Target, an ArsR family transcriptional regulator: MSIQAILDSQQRLVILRSLLDIGGAANESILNDCLDQLGTGRVTRDRVKTLLAWLEEQGLVRIERLAQVQVAHLTGRGQDVAEGRATVPGIKKPRAED
Starting binder, a nanobody numbered sequentially along its chain: QVQLVESGGGPVEAGGSLRLSCAASGRTSSIFLMAWFRQAPGKEREFLSVLFWSDGSASIADSVKGRFTMSRDPAKITVYLQMNGLKPEDTAVYYCAAFLKENIGKNPDNPDNLDWGQGTQVTVSS

Predicted starting complex, target first:
């Protein structure tokens, strides 16, 4: 285990929570703003794409690829993870709010 | 830069407990996360735990999960490592480290991107 792996797990959760809060879909620029605002720090565009690719592999988001931009769409399983109803290794558990 | 001072190490019998402390001073408002590592003789430095300063949440490495916990006192700008059920293999120098907000974007697993304490020795006898 490494600090980067733990930071990854936190950033993955922030992305899922941000998508949920926004209404289910957002592009990389919006998600990077969310990462910055929620205290994990602004990252490179390539870093956001890497986070999204990992989430897509897990079935937690679907990626719509438009020219030079990616739009992430939260899946039903992604919503379950964001709300704490499911767990996935590599994603930090959300705080209990319900 | 922050200055980190570890304390609370020392000799302890197997099965015993210790609480390590790491007090931060200097530019403490810049702290993003703090972490504990250890290094046994002849071994590579081992990550043990990390605490995110914004909300105090902590993660513990699997190798010590259930025995070690990390916590903080935000008023004292201090983090703790509570070590229970100590074994001879826990003998090591224990290091505190901080990752500052200005280094966000750099790899925190590169030790050059962290501020380090000088370490405190823990020796567990059988």
């Amino acid at each position: 285990m490494s600090i980067q792996a733990i930071l990854d797990s936190q950033q993955r959760l922030v992305i899922l929570r941000s998508l949920l809060d926004i209404g289910g879909a957002a592009n990389e620029s919006i998600l990077n703003d969310c990462l910055d605002q929620l205290g994990t720090g602004r990252v490179t565009r390539d870093r956001v794409k890497t986070l999204l690719a990992w989430l897509e592999e897990q079935g937690l988001v679907r990626i719509e690829r438009l020219a030079q931009v990616q739009v992430a769409h939260l899946t039903g399983r992604g919503q379950d993870v964001a709300e704490g109803r499911a767990t996935v290794p590599g994603i930090k558990k959300p705080r209990a709010e319900d | 830069q922050v200055q980190l001072v570890e304390s609370g190490g020392g000799p302890v019998e197997a099965g015993g407990s210790l609480r390590l402390s790491c007090a931060a001073s200097g530019r403490t408002s810049s702290i993003f996360l703090m972490a504990w590592f250890r290094q046994a003789p002849g071994k590579e430095r081992e990550f043990l735990s990390v605490l995110f300063w914004s909300d105090g949440s902590a993660s513990i490495a699997d190798s010590v999960k259930g025995r070690f916990t990390m916590s903080r006192d935000p008023a004292k700008i201090t983090v703790y490592l509570q070590m229970n059920g100590l074994k001879p293999e826990d003998t090591a120098v224990y290091y505190c480290a901080a990752f500052l907000k200005e280094n966000i974007g750099k790899n925190p697993d590169n030790p050059d991107n962290l501020d380090w304490g000088q370490g405190t020795q823990v020796t567990v006898s059988s």

Everything below is computed: a structure prediction model's interface score, not a laboratory assay, decides whether each change counts as better or worse, and the structures are predictions too.

## Mutant 1: A35K, F52N, P108L

Three substitutions went into the starting design. A35, in CDR1, made only slight contact with the target's I3. F52, in CDR2, lay against the target's I6, L7 and Q10. P108, in CDR3, packed against the target's I3 and Q4.

A35K, F52N and P108L together: predicted to give a much worse binder. The model could not place the new side chains with confidence. One plausible reason is that N52 put a polar group where an aromatic ring had covered nonpolar I6 and L7, but the three changes were never separated. The starting design remained the best design so far.

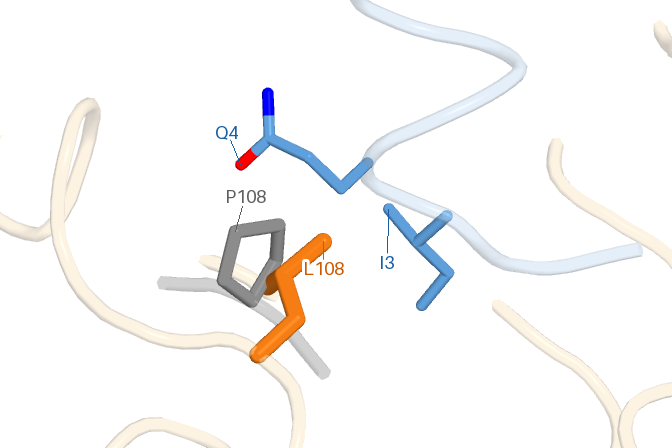
Close-up of P108L near target residues I3 and Q4, laid onto the earlier design's pose, with the old side chain gray, the new one orange and the target blue. These views use one predicted model apiece and draw its polar contacts as dashes; the discussion ignores those that don't recur across predictions.

## Mutant 2: V50A, D55E, S59G

All three positions are in CDR2. V50 and S59 both packed against the target's I6, while D55 had no steady contact.

Regarding the target, this variant was predicted to be about as good a binder as the best design so far. A50 and G59 now only grazed I6, and D109 lost its packing on the target's S2. In return, E55 formed a hydrogen bond to Q10 and a salt bridge with K92. Perhaps the new charge pairing offset the lost nonpolar contact. With no gain predicted, none of the three was carried forward.

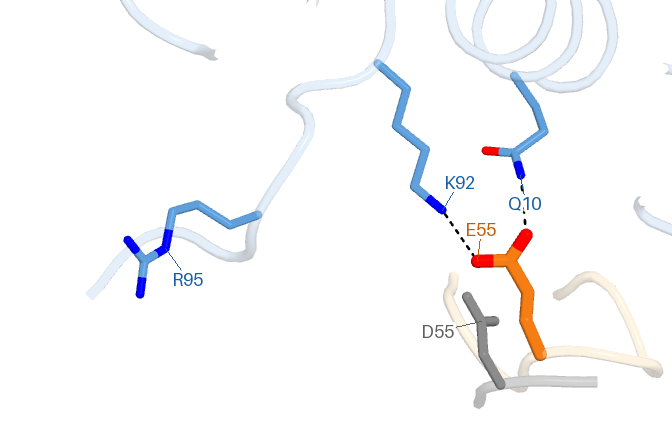
Close-up of D55E with target residues Q10, K92 and R95.

## Mutant 3: F32L, I104V, D109S

F32, in CDR1, packed on the target's G39 and T40. I104, in CDR3, packed on G41. D109, also in CDR3, was the busiest residue of the three: it packed on S2, I3 and Q4, and its side chain hydrogen-bonded to S2 and to the backbone of I3 and Q4.

F32L, I104V and D109S / the target: predicted unfavorable. None of the new side chains was placed confidently. Serine is shorter than aspartate and uncharged, so it may have held this network poorly, though the other two substitutions could share the blame. The starting design stayed in place.

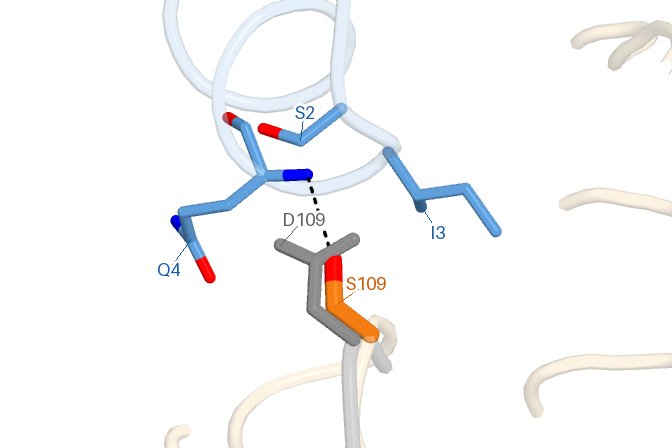
Close-up of D109S with target residues S2, I3 and Q4.

## Mutant 4: F32L, F52M

F32L returned, this time with F52M. As before, F32 lay on the target's G39 and T40, and F52 on I6, L7 and Q10.

CDR1 F32L with CDR2 F52M in the binder: predicted to strengthen binding to the target. L32 touched G39, T40 and G41 only lightly, and M52 kept I6 and Q10 but not L7. Nearby, S54 gained a hydrogen bond to Q10 and packing on G39, and D55 gained a salt bridge with K92, while F47 lost I6. The smaller, still nonpolar side chains may have let CDR2 settle closer to these polar partners. Both substitutions were carried forward.

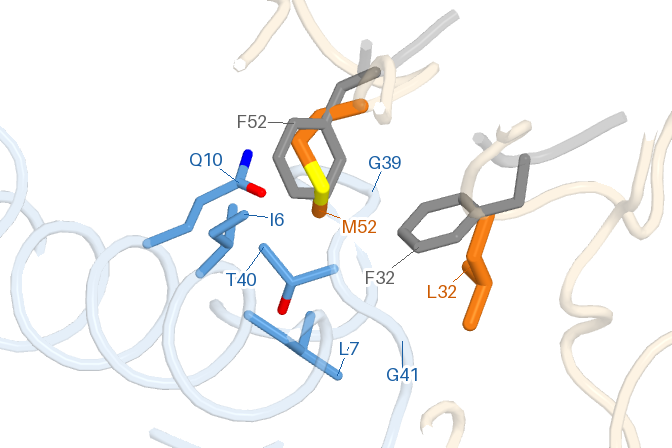
Close-up of F52M and F32L with target residues I6, L7, Q10, G39, T40 and G41.

## Mutant 5: S57W, P108T, D109M

S57, in CDR2, made a hydrogen bond to the target's K92. P108 packed on I3 and Q4. D109 packed on S2 and I3 and hydrogen-bonded to the backbone of I3 and Q4.

The combination appeared strongly detrimental to predicted binding. No new side chain had a reliable position. Methionine lacks aspartate's carboxylate, so loss of the D109 hydrogen bonds is a reasonable suspect, but not an isolated one. The best design so far was unchanged.

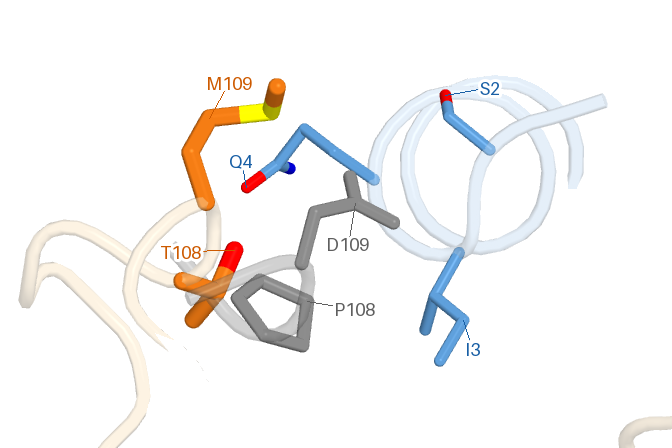
Close-up of D109M and P108T near target residues S2, I3 and Q4, laid onto the earlier design's pose.

## Mutant 6: S57L, F99M, N107Y

S57 again supplied the hydrogen bond to K92. The two CDR3 residues contributed less: F99 lightly touched the target's L7, and N107 lightly touched Q4.

S57L, F99M and N107Y: a much worse binder, by prediction. The model was unsure of all three replacements. Leucine's side chain cannot hydrogen-bond to K92, which may have contributed. All three substitutions were dropped.

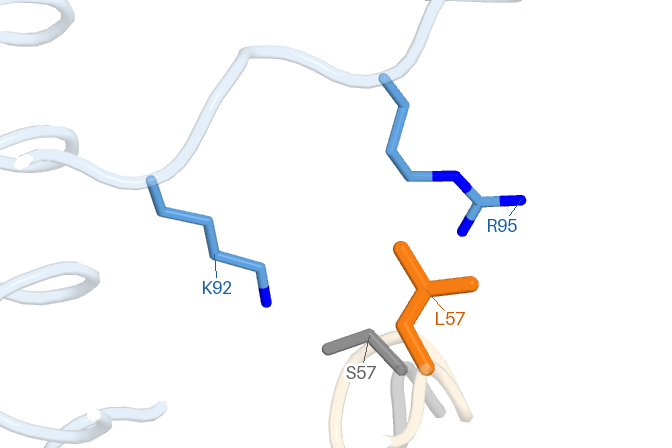
Close-up of S57L with target residues K92 and R95.

## Mutant 7: L32F, M52R, L114E

L32F restored the original phenylalanine in place of L32, which lightly touched G39, T40 and G41. M52 packed on the target's I6 and Q10. L114, in CDR3, had no steady contact.

Regarding the target, this variant was predicted to be a far worse binder than the best design so far. None of the changed residues settled into a trustworthy position. Arginine brings a positive charge to a spot beside nonpolar I6, a likely penalty, although L32F and L114E came with it. L32, M52 and L114 were kept.

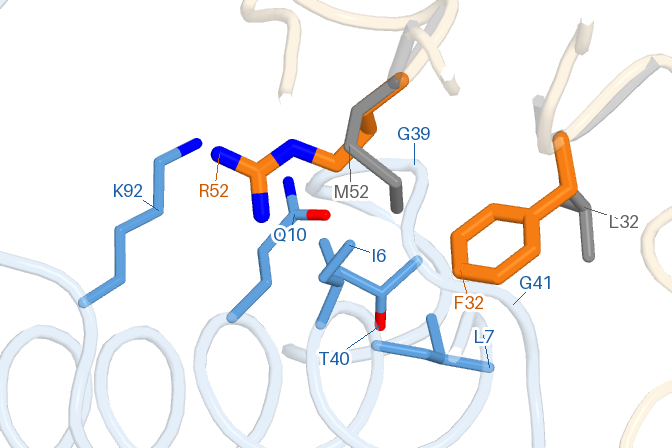
Close-up of M52R and L32F near target residues I6, L7, Q10, G39, T40, G41 and K92, laid onto the earlier design's pose.

## Mutant 8: S59D, I104V, G105N

In the best design so far, S59 packed on the target's M1 and I104 on R42 and V43. G105, its CDR3 neighbor, had no steady contact.

S59D, I104V and G105N / the target: predicted highly favorable. D59 packed on I6 and formed a salt bridge with K92. V104 kept V43, and N105 packed on V43 and T44 while its side chain hydrogen-bonded to the backbone of T44. D55 exchanged its K92 salt bridge for a hydrogen bond to Q10, and S54 lost its own bond to Q10. The likely gain is that D59's negative charge met K92's positive one while N105 added a polar contact. All three substitutions were carried forward.

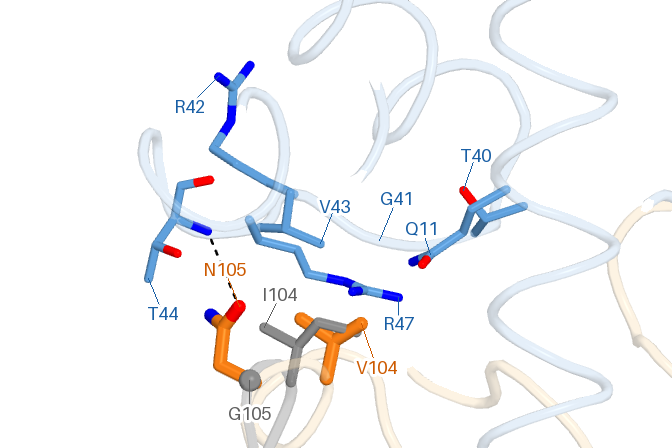
Close-up of I104V and G105N with target residues Q11, T40, G41, R42, V43, T44 and R47.

## Mutant 9: S54T, N107S, P108K

S54, in CDR2, packed on the target's G39. N107 grazed Q4, and P108 packed on I3 and Q4.

CDR2 S54T with CDR3 N107S and P108K in the binder: predicted to weaken binding to the target severely. K108 kept I3 and Q4 and even added a hydrogen bond to Q4. Elsewhere, T54 barely met G39, S107 lost contact, D55 lost its bond to Q10, and D59 lost both I6 and the K92 salt bridge. Losing that charge pair may have outweighed the gain at 108. Nothing was carried forward.

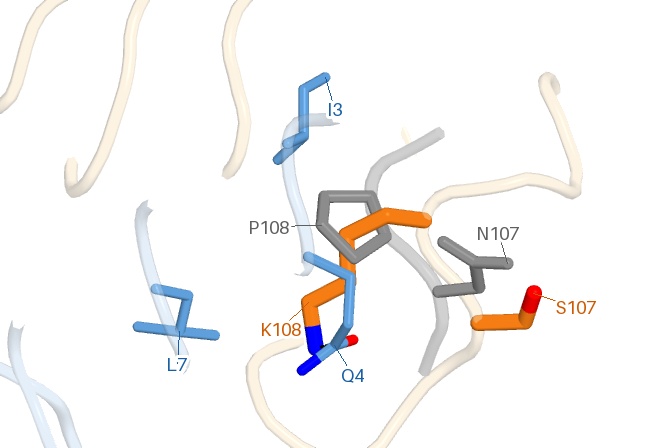
Close-up of P108K and N107S with target residues I3, Q4 and L7.

## Mutant 10: V104I, K106L

V104I put back the original isoleucine where V104 packed on the target's V43. K106, also in CDR3, only brushed Q4.

The pair appeared detrimental to predicted binding. I104 turned to L7 and G41, leaving V43, while L106 touched Q4 as lightly as the lysine had. D55 also lost its hydrogen bond to Q10. These shifts are modest and do not clearly explain the result. V104 and K106 stayed.

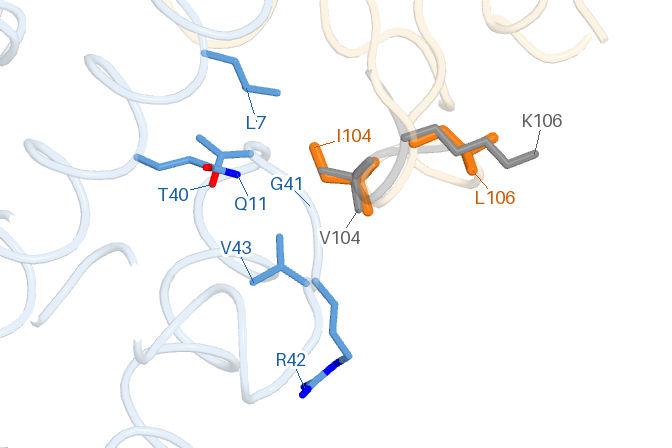
Close-up of V104I and K106L with target residues L7, Q11, T40, G41, R42 and V43.

## Mutant 11: G56N, D109P

G56, in CDR2, made slight contact with the target's R95. D109 packed on S2 and I3, and its side chain hydrogen-bonded to the backbone of I3 and Q4.

G56N and D109P: predicted to be a much worse binder. Neither replacement could be positioned with confidence. Proline's side chain has no hydrogen-bonding group, so it could not replace aspartate's bonds; G56N may also have done harm. The best design so far stood.

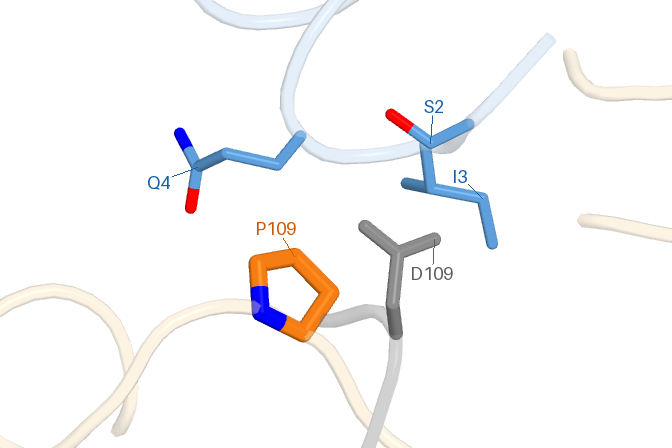
Close-up of D109P near target residues S2, I3 and Q4, laid onto the earlier design's pose.

## Mutant 12: L32V, D55T, P108A

L32 packed on the target's T40. D55 hydrogen-bonded to Q10, packed on R95 and made a backbone hydrogen bond to it. P108 packed on I3 and Q4.

Regarding the target, this variant was predicted to be a better binder than the best design so far. V32 kept T40, T55 kept only the backbone bond to R95, and A108 kept I3 and Q4 while adding a backbone hydrogen bond to Q4. That last bond is one plausible benefit, since alanine, unlike proline, has a backbone N–H. S54 also gained a hydrogen bond to the backbone of L38, F99 packed on L7, and K101 on G39; a few other packing contacts were lost. All three substitutions were carried forward.

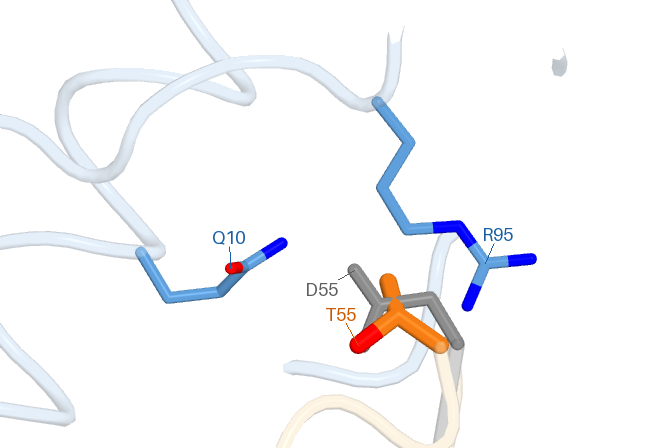
Close-up of D55T with target residues Q10 and R95.

## Mutant 13: L33I, F99R, K101N

L33, in CDR1, packed on the target's I3. In CDR3, F99 packed on L7, and K101 on G39 and G41.

L33I, F99R and K101N / the target: predicted strongly unfavorable. I33 moved from I3 to L7, R99 still lay on L7, and N101 lost steady contact. V32 also lost T40, and T55 its bond to R95. Asparagine is shorter than lysine, which may explain the lost contact at 101, but not which substitution did most damage. None was kept.

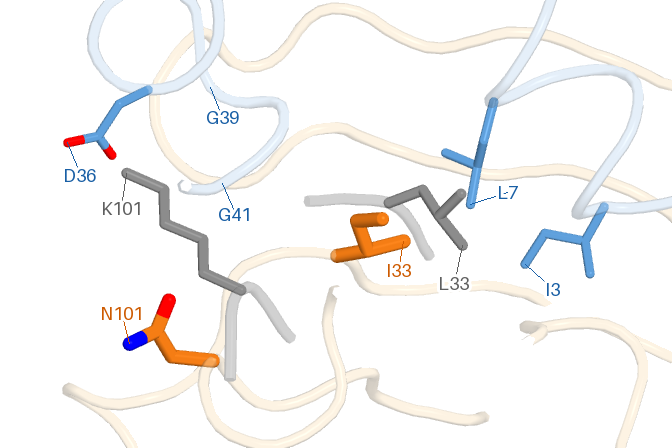
Close-up of K101N and L33I with target residues I3, L7, D36, G39 and G41.

## Mutant 14: V32A, V104T, N105L

V32 packed on the target's T40, and V104 on G41 and V43. N105 packed on V43 and T44, with its side chain hydrogen-bonded to the backbone of T44.

CDR1 V32A with CDR3 V104T and N105L in the binder: predicted to weaken binding to the target greatly. A32 barely reached G39, T104 made only light contacts, and L105 kept T44 alone. Leucine cannot make N105's side-chain hydrogen bond, a probable part of the loss. The best design so far held.

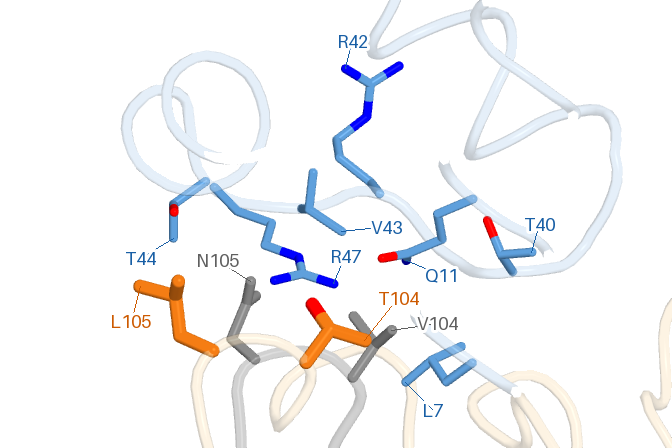
Close-up of V104T and N105L with target residues L7, Q11, T40, R42, V43, T44 and R47.

## Mutant 15: M52D, S57H, D109N

M52 packed on the target's Q10 and K92, and S57 hydrogen-bonded to K92. D109 packed on Q4, with side-chain hydrogen bonds to S2 and to the backbone of I3 and Q4.

The three substitutions appeared highly detrimental to predicted binding. N109 preserved every listed D109 contact, and D52 gained a hydrogen bond to Q10 and a salt bridge with K92. H57, however, lost steady contact, V32 lost T40, and S54 lost its bond to L38. Those losses may have outweighed the new charge pair. All three were rejected.

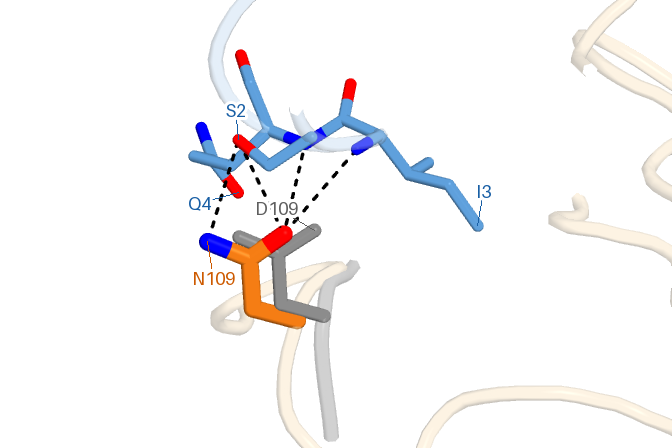
Close-up of D109N with target residues S2, I3 and Q4.

## Mutant 16: S54G, A108T

S54's side chain hydrogen-bonded to the backbone of the target's L38. A108 packed on I3 and Q4 and made a backbone hydrogen bond to Q4.

S54G and A108T: a far worse binder, as predicted. T108 added side-chain hydrogen bonds to Q4 but lost its packing there. G54 made no steady contact, and K101 and D109 lost packing on G39 and Q4. Glycine has no side chain to replace serine's hydrogen bond, a likely contributor. Neither substitution was kept.

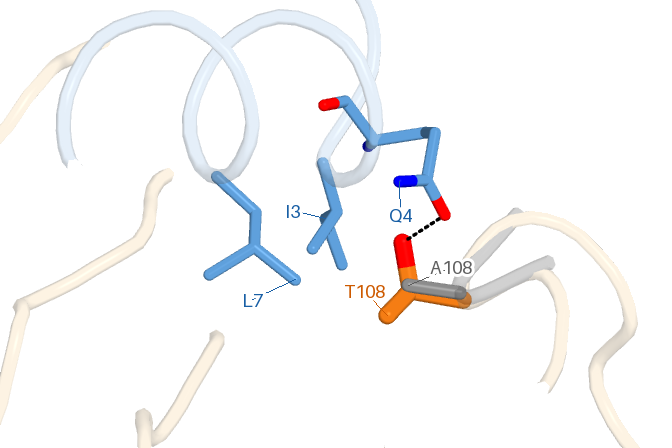
Close-up of A108T with target residues I3, Q4 and L7.

## The final design

The overall best was therefore the design from mutant 12, predicted to be far better than the start. It carries F32V, F52M, D55T, S59D, I104V, G105N and P108A.

Final binder: QVQLVESGGGPVEAGGSLRLSCAASGRTSSIVLMAWFRQAPGKEREFLSVLMWSTGSADIADSVKGRFTMSRDPAKITVYLQMNGLKPEDTAVYYCAAFLKENVNKNADNPDNLDWGQGTQVTVSS

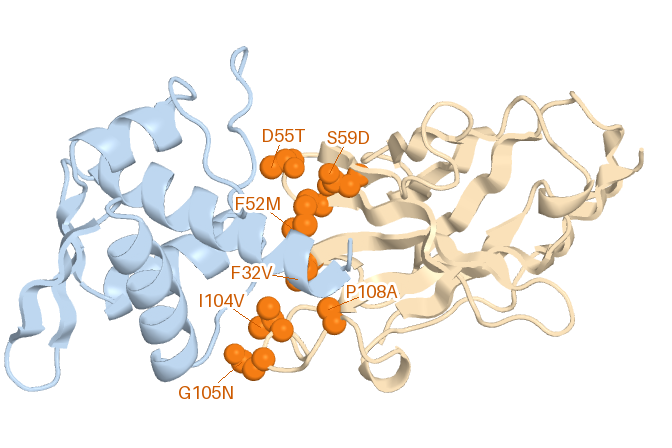
The whole final complex, with the side chains that differ from the start shown as spheres.

## What this target wants from a binder

The predictions favor a nonpolar patch facing the target's M1, I3, I6 and L7, ringed by well-placed polar contacts. F37, F47, L33, V50 and F99 supply much of that patch. Position 52 favors methionine; asparagine, arginine and aspartate all appeared in much worse mutants. Position 32 favors a modest aliphatic side chain, with valine in the final design.

Around K92, the predictions favor D59 for its negative charge and S57 for its hydrogen bond. S54 is best left as serine, and position 55 is more tolerant. In CDR3, V104 and N105 suit the target's G41 to T44 stretch, and K101 reaches G39 and G41. A108 fits beside I3 and Q4, where leucine, lysine and threonine fared badly in combination.

D109 deserves the most caution: every mutant that replaced it was predicted worse, even when asparagine kept its contacts. Yet each replacement came with other substitutions, so these remain leanings, not proofs. The broader warning is that an added hydrogen bond or salt bridge did not guarantee a better prediction when contacts elsewhere were lost.